# Mutating a nanobody against a Mesorhizobium DUF982 protein

The starting design was a nanobody (VHH) set against a largely helical surface of a DUF982 domain-containing protein from an unclassified Mesorhizobium. All structures and binding effects described here were predicted, not measured.

Target sequence: MQDVLFSHPVVLDLQPTGHRKVESAWQAIEAMQDAWPDHPGSGQAYRRALRTCRDALDGWQSGNSCRRAFVKAARAARIIAPGA

Starting nanobody: QVKLQESGGGLVQPGESLTLSCAVSVRLSSLFAVGWYRQAPGKQREMVASIFALVLTEYLDSVKGRFTVSRDNTKNTVKLQMNSLKPEDTAIYYCNAEKRRGRDIDDYWGQGTQVTVSS

The predicted pose of the binder on its target:
């Protein structure tokens, strides 16, 4: 599996650790495993982002589709950094 | 190094249930996937059930609705609940883990546990 880079980073605001820059499908999956808040409203967007990022690593989705799905999940989890 | 140890195999009658358990030597959150494969005599090893990123489950078509994979992050264990067992489910069941190493994903395997469903 080869990593898939985003066209531009997504910056997460993770309390208490601060900002985390996510630049690829691998980094997105790692952030979703390690750093995601357990938020009741984020389940569907979270699952779609994981699926889309995995599909991008498998060559079935673009990095742009993965990035868009990841941003939606981060917004649903209320961890997207302003101005990112 | 990830170490995996299966338990819970045995001999059962058709229609009965078994629960397999896999003890994992690392935090499950450090793994991209964990799950179960099986190999019957004279056949290739096949994926039975897998959890990707602790959330996305996938199943072999022939076990959907009968088998359930789950995990316990606190105990670092992965379980396979096998209901409505059939003779066709007879196999050695292996626990598997996938872990990222740079740009590669490494596979780790347990020693296997025998499940036998009498005909």
């Amino acid at each position: 599996m080869q990593d898939v880079l985003f066209s531009h980073p997504v910056v997460l605001d993770l309390q208490p650790t601060g900002h985390r820059k996510v630049e690829s499908a691998w980094q997105a999956i790692e952030a979703m495993q390690d750093a995601w808040p357990d938020h009741p409203g984020s389940g569907q967007a979270y699952r779609r982002a994981l699926r889309t990022c995995r599909d991008a690593l498998d060559g079935w989705q673009s990095g742009n589709s993965c990035r868009r799905a990841f941003v939606k999940a981060a917004r649903a989890a209320r961890i997207i950094a302003p101005g990112a | 190094q990830v170490k995996l140890q299966e338990s819970g195999g045995g001999l059962v009658q058709p229609g009965e249930s078994l629960t397999l358990s896999c003890a994992v030597s690392v935090r499950l959150s450090s793994l991209f996937a964990v799950g179960w494969y099986r190999q019957a005599p004279g056949k290739q090893r096949e994926m039975v059930a897998s959890i990707f990123a602790l959330v996305l489950t996938e199943y072999l078509d022939s076990v959907k609705g009968r088998f359930t994979v789950s995990r316990d992050n606190t105990k670092n264990t992965v379980k396979l609940q096998m209901n409505s067992l059939k003779p066709e489910d007879t196999a050695i069941y292996y626990c598997n883990a996938e872990k990222r190493r740079g740009r590669d994903i490494d596979d780790y395997w347990g020693q296997g546990t025998q499940v036998t469903v009498s005909s």

Residues are numbered sequentially along each chain, not by an antibody scheme.

All three binding loops met the target. In CDR1, S29 and L31 made backbone hydrogen bonds to target Q33, while F32 lay against target W26 and E30. In CDR2, F52, A53, V55 and L56 covered a patch around target L50, and E58 formed salt bridges with target R51 and R54. In CDR3, R100 and I105 rested on target W26, and R100 also paired with target E30. This design was the first baseline.

## S29->L/L56->I/R100->Q

The model rated this candidate less likely to bind, so the baseline stayed. It had no reliable pose from which to read new contacts. Glutamine lacks the charge that paired R100 with target E30, and isoleucine branches earlier than the leucine that lay on target L50 and R51. Either could have hurt, as could the mutation at 29.

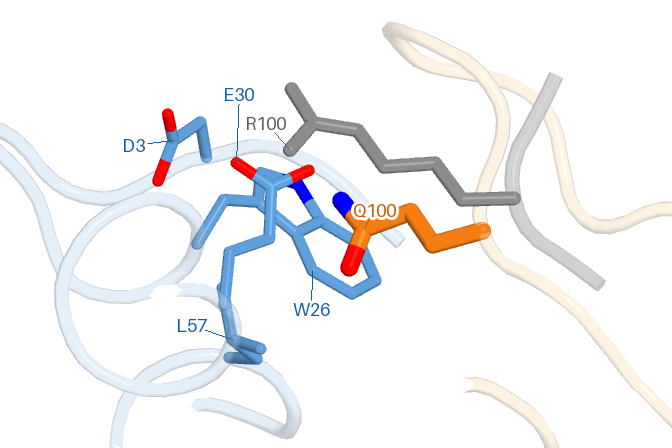
R100->Q overlaid on the earlier pose, with the old side chain gray, the new one orange and target D3, W26, E30 and L57 blue. Each close-up shows one of several predicted models, with close polar atoms joined by dashes; the text follows the consensus of the predictions, so the two can differ.

## F32->L/R103->N/D107->N

These mutations left the predicted chance of binding about the same and were not kept. Leucine at 32 retained the contact with target W26 but not E30, suggesting that an aromatic ring was not essential there. Position 103 only grazed the target before and after, and 107 had no lasting contact in either form.

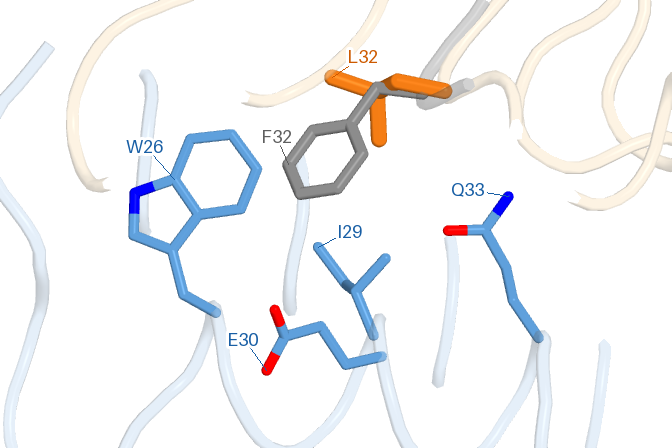
F32->L beside target W26, I29, E30 and Q33.

## F32->Y/A53->E

Binding became less likely, by the model, and the pair was dropped. No dependable pose emerged. A53 had sat against target Q33 and L50, where a partly buried glutamate might pay dearly for shedding water. The hydroxyl added at 32, near target W26 and E30, could also have contributed.

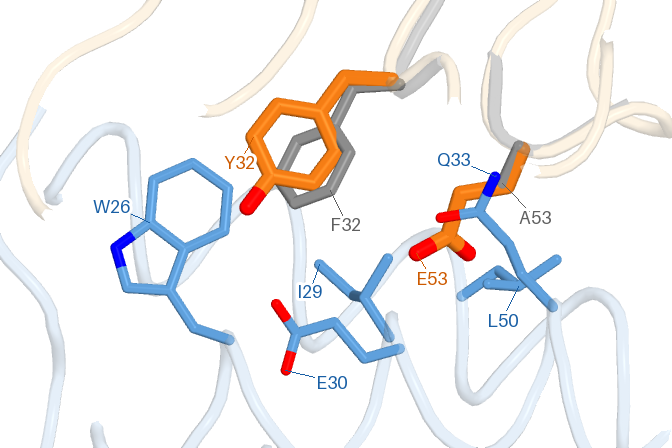
F32->Y/A53->E overlaid on the earlier pose, with target W26, I29, E30, Q33 and L50.

## G102->Y

The model rated this candidate more likely to bind, and it became the baseline. Neither glycine nor tyrosine at 102 touched the target steadily. Nearby R100, however, gained a hydrogen bond to target Q33 and a salt bridge with target D34, while F32 lost its contact with target E30 and V55 those with target Y46 and R47. Replacing a flexible glycine may have favored a loop shape that placed R100 better.

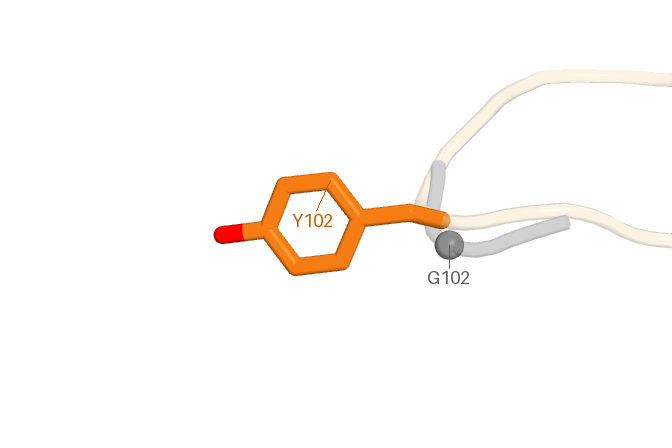
G102->Y with the old binder overlaid on the new pose and no target residue near enough to draw.

## L56->F

This single mutation made predicted binding far less likely and was discarded. L56 had nestled among target R47, L50 and R51, where the arginines' hydrocarbon stems can extend a nonpolar patch. The candidate could not be placed with confidence, perhaps because a larger, rigid ring did not fit there.

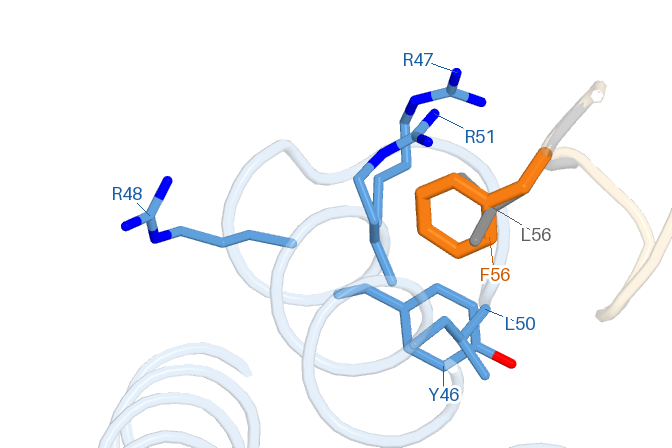
L56->F overlaid on the earlier pose, with target Y46, R47, R48, L50 and R51.

## A53->V/E58->D/R103->N

By the model, this candidate was far less likely to bind, so the baseline held. In that baseline, A53 touched target Q33 and L50, E58 brushed target R54, and R103 formed a salt bridge with target D3. Losing that charge pair was one possible cause, but with three mutations and an uncertain pose, none could be singled out.

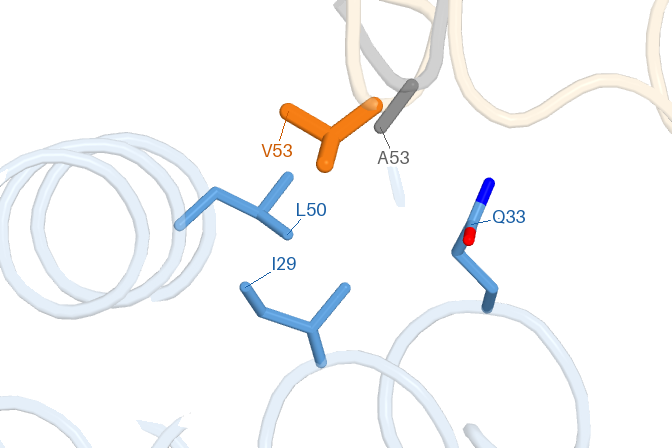
A53->V overlaid on the earlier pose, with target I29, Q33 and L50.

## I105->T

Threonine lowered the predicted likelihood of binding and was not adopted. I105 had lain against target M1 and W26, both hydrophobic. The new pose was unreliable, but a smaller, more polar side chain would be expected to cover that surface less well.

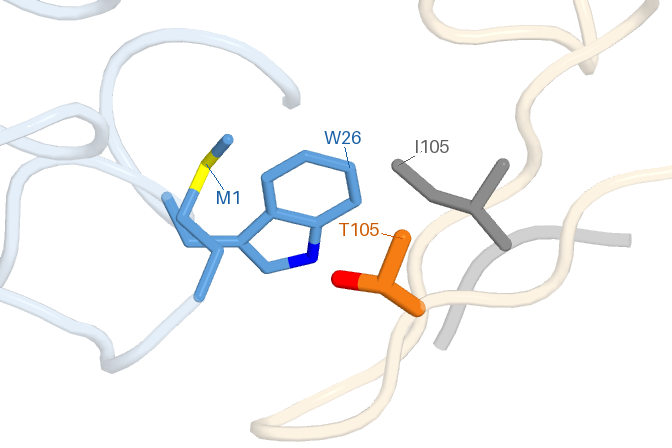
I105->T beside target M1 and W26.

## E58->A

The model found binding far less likely with alanine, so E58 stayed. Its marginal contact with target R54 did not explain so large a drop, and the candidate gave no trustworthy pose. A negative charge may have mattered beside this arginine-rich helix even without a steady salt bridge.

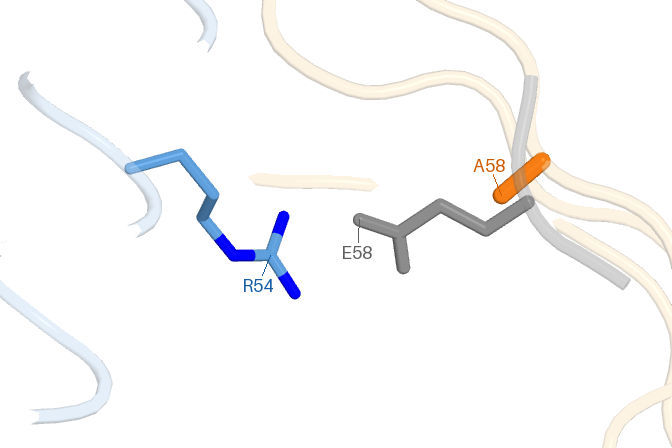
E58->A beside target R54.

## A53->V/E98->Q

This pair was more likely to bind, according to the model, and was carried forward. Valine touched target Q33 and L50 as alanine had, but offered more nonpolar surface. V55 gained contacts with target R47 and L50, and S29 regained its backbone hydrogen bond to target Q33. Position 98 had no steady contact either way, though removing its charge could have acted indirectly, so neither mutation earned sole credit.

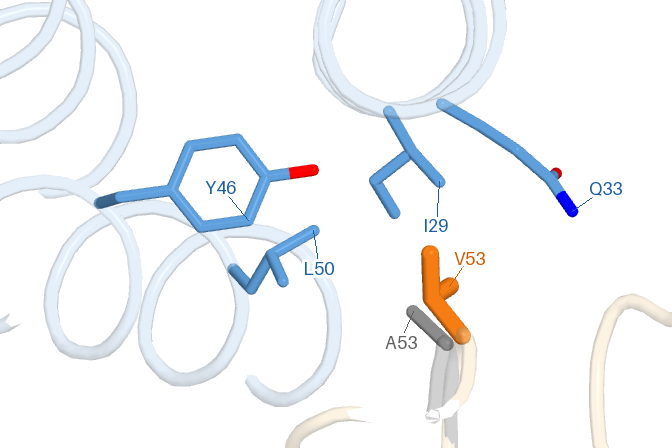
A53->V among target I29, Q33, Y46 and L50.

## V53->A/I105->S

Predicted binding became far less likely, and the baseline was retained. Both mutations shrank hydrophobic side chains, V53 on target Q33 and L50 and I105 on target M1 and W26. No convincing pose remained, plausibly because two separate patches had been weakened at once.

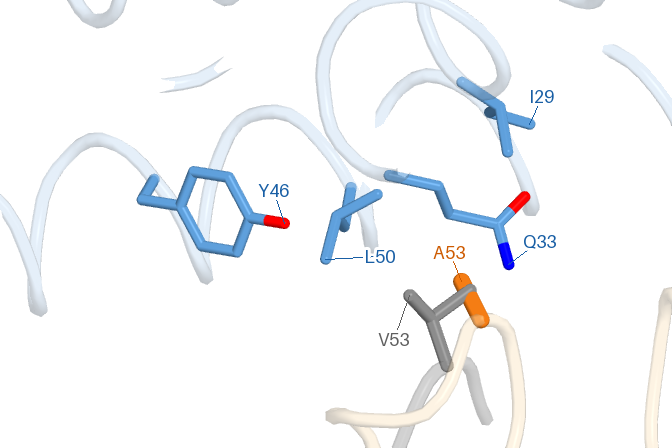
V53->A among target I29, Q33, Y46 and L50.

## S30->R/V53->I/E58->D

Together these raised the modelled likelihood of binding and formed the next baseline. I53 kept the contacts with target Q33 and L50, D58 preserved the salt bridge that E58 had by then formed with target R54, and R30, like serine, only skimmed target Q33. F32 lost a contact with target I29.

Fuller packing at 53 was a plausible but unproven reason for the gain. E58->D, like A53->V, had earlier appeared in a rejected candidate, a reminder that a combination's outcome need not apply to each part.

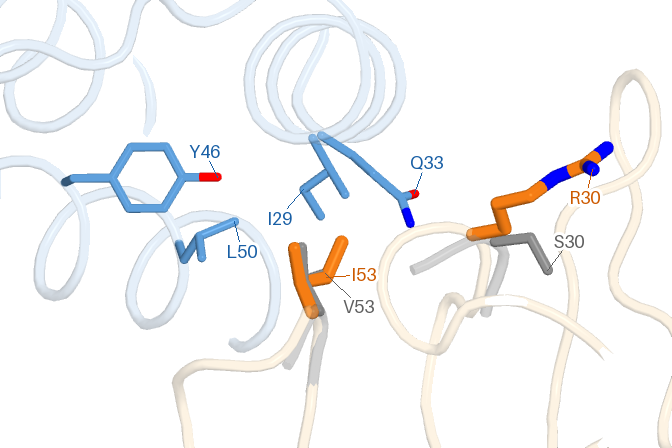
V53->I and S30->R with target I29, Q33, Y46 and L50.

## I53->V/R103->N/I105->P

The model judged this candidate far less likely to bind, and it was set aside. Valine still reached target Q33 and L50, and 103 had no steady contact before or after. Proline, however, lost the hold of I105 on target M1 and W26. R100 also stopped packing against target W26 and E30, and V55 lost a backbone hydrogen bond to target R47. Proline's constrained backbone may have reshaped CDR3.

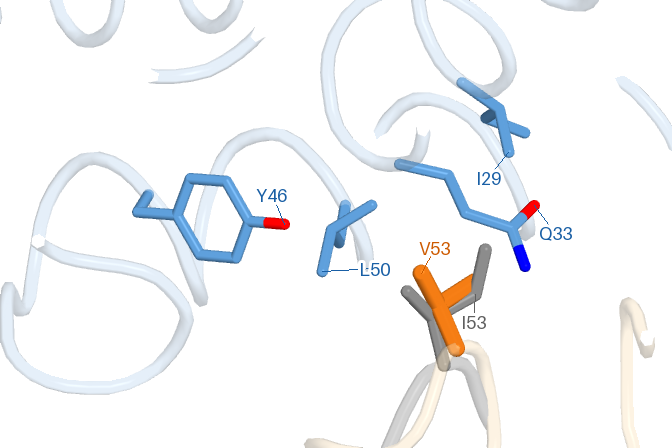
I53->V among target I29, Q33, Y46 and L50.

## F32->L/I53->V/I105->P

Binding was far less likely in the prediction, leaving the baseline unchanged. V53 kept the contacts of I53, but L32 held only target W26, where F32 had also reached M1, and P105 held neither. R100 lost its packing on target W26 and E30 and its salt bridge with E30, again suggesting a disturbed CDR3.

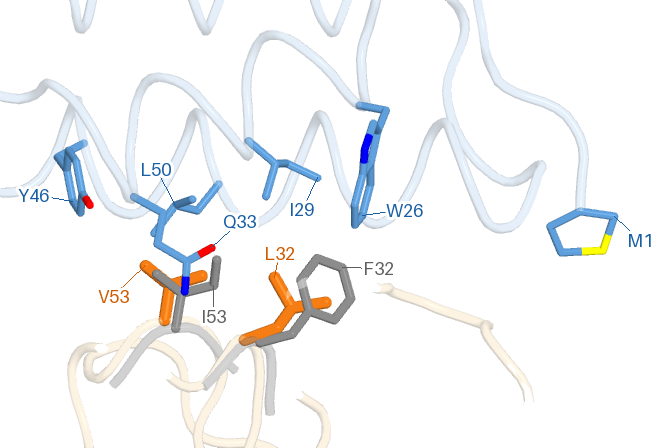
I53->V and F32->L with target M1, W26, I29, Q33, Y46 and L50.

## I53->V/R103->N

This pair came out less likely to bind in the model and was not kept. Contacts hardly changed: V53 still met target Q33 and L50, and N103 gained only a faint touch on target W26. Losing one carbon at 53 may have loosened the packing. The same pair had fared far worse when joined by I105->P, pointing to an added cost from proline.

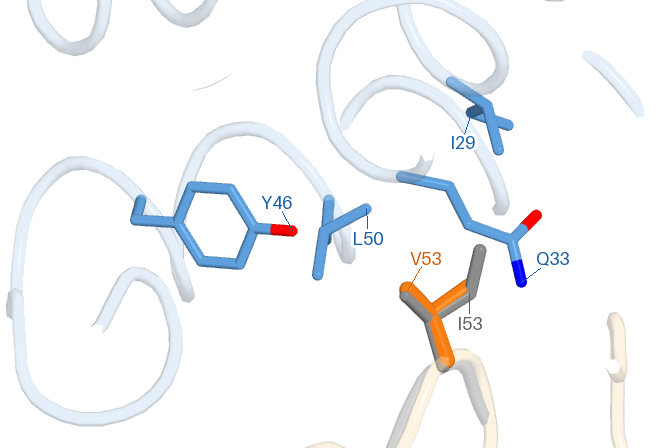
I53->V beside target I29, Q33, Y46 and L50.

## R30->K

The model found lysine about as likely to support binding, so R30 remained. Both positive side chains made only glancing contact with target Q33, consistent with a position at the rim of the interface.

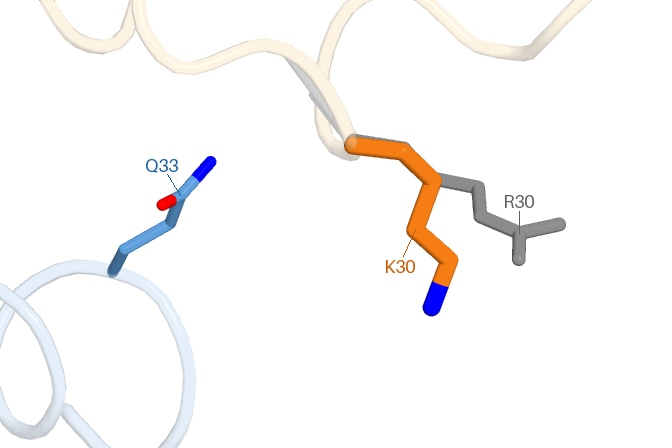
R30->K beside target Q33.

## R103->N/I105->P

With these mutations the nanobody was predicted to be far less likely to bind, and both were rejected. N103 and P105 merely brushed target M1, whereas I105 had pressed against M1 and W26. R100 lost its packing and salt bridge with target E30, and L31 its backbone hydrogen bond to target Q33. I53 was intact, so the CDR3 mutations sufficed for a large drop.

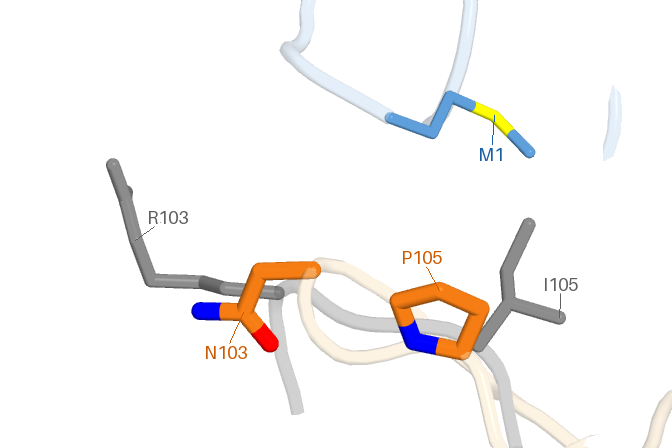
R103->N/I105->P near target M1, with the old binder overlaid on the new pose.

## S29->N/L56->A/D104->L

The computed likelihood of binding fell sharply, and the baseline stood. No reliable pose was found. Alanine would remove much of the surface that L56 laid on target R47, L50 and R51. Still, replacing S29, backbone-bonded to target Q33, or D104, which grazed target W26, could have contributed.

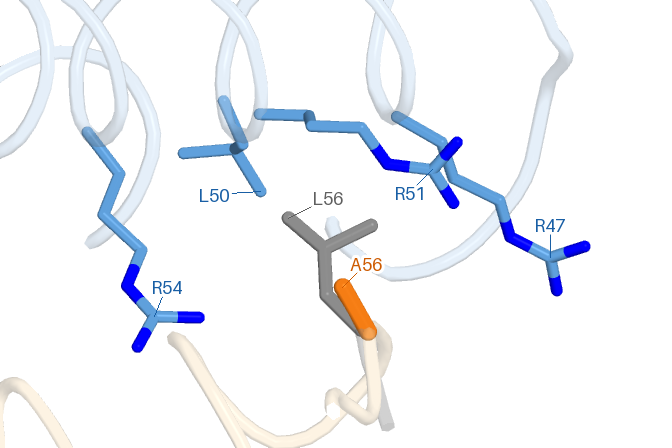
L56->A among target R47, L50, R51 and R54.

## The final design

The best design carried S30->R/A53->I/E58->D/E98->Q/G102->Y. By the model, it was far more likely to bind than the start, and its interface was predicted with confidence.

Final nanobody: QVKLQESGGGLVQPGESLTLSCAVSVRLSRLFAVGWYRQAPGKQREMVASIFILVLTDYLDSVKGRFTVSRDNTKNTVKLQMNSLKPEDTAIYYCNAQKRRYRDIDDYWGQGTQVTVSS

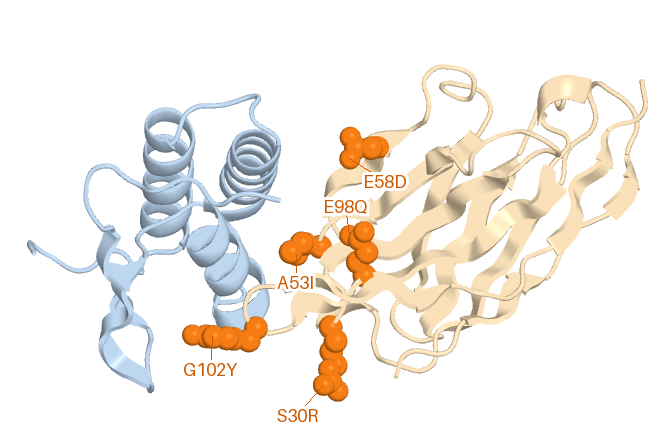
The whole final complex, with the target pale blue, the binder pale orange and side chains that differ from the start as orange spheres.

## What the predictions favored against this target

Around target L50, the predictions favored closely fitted hydrophobic side chains at binder F52, I53, V55 and L56. Position 53 grew from alanine to valine to isoleucine in improving candidates, always alongside other mutations, while the candidate with glutamate there fared worse. Every candidate that replaced L56 lost ground, though only phenylalanine was tested alone.

Target M1 and W26 formed a second hydrophobic patch, covered by binder F32 and I105. Leucine appeared tolerable at 32, but candidates with threonine, serine or proline at 105 were all disfavored.

The favored polar contacts were an acid at binder 58 facing target R54, an arginine at 100 reaching target E30, Q33 and D34, and backbone hydrogen bonds from S29 and L31 to target Q33. Tyrosine at 102 helped without a steady contact of its own. Overall, the predictions argued against removing the acid at 58, resizing L56, or giving up the bulky nonpolar side chain at 105.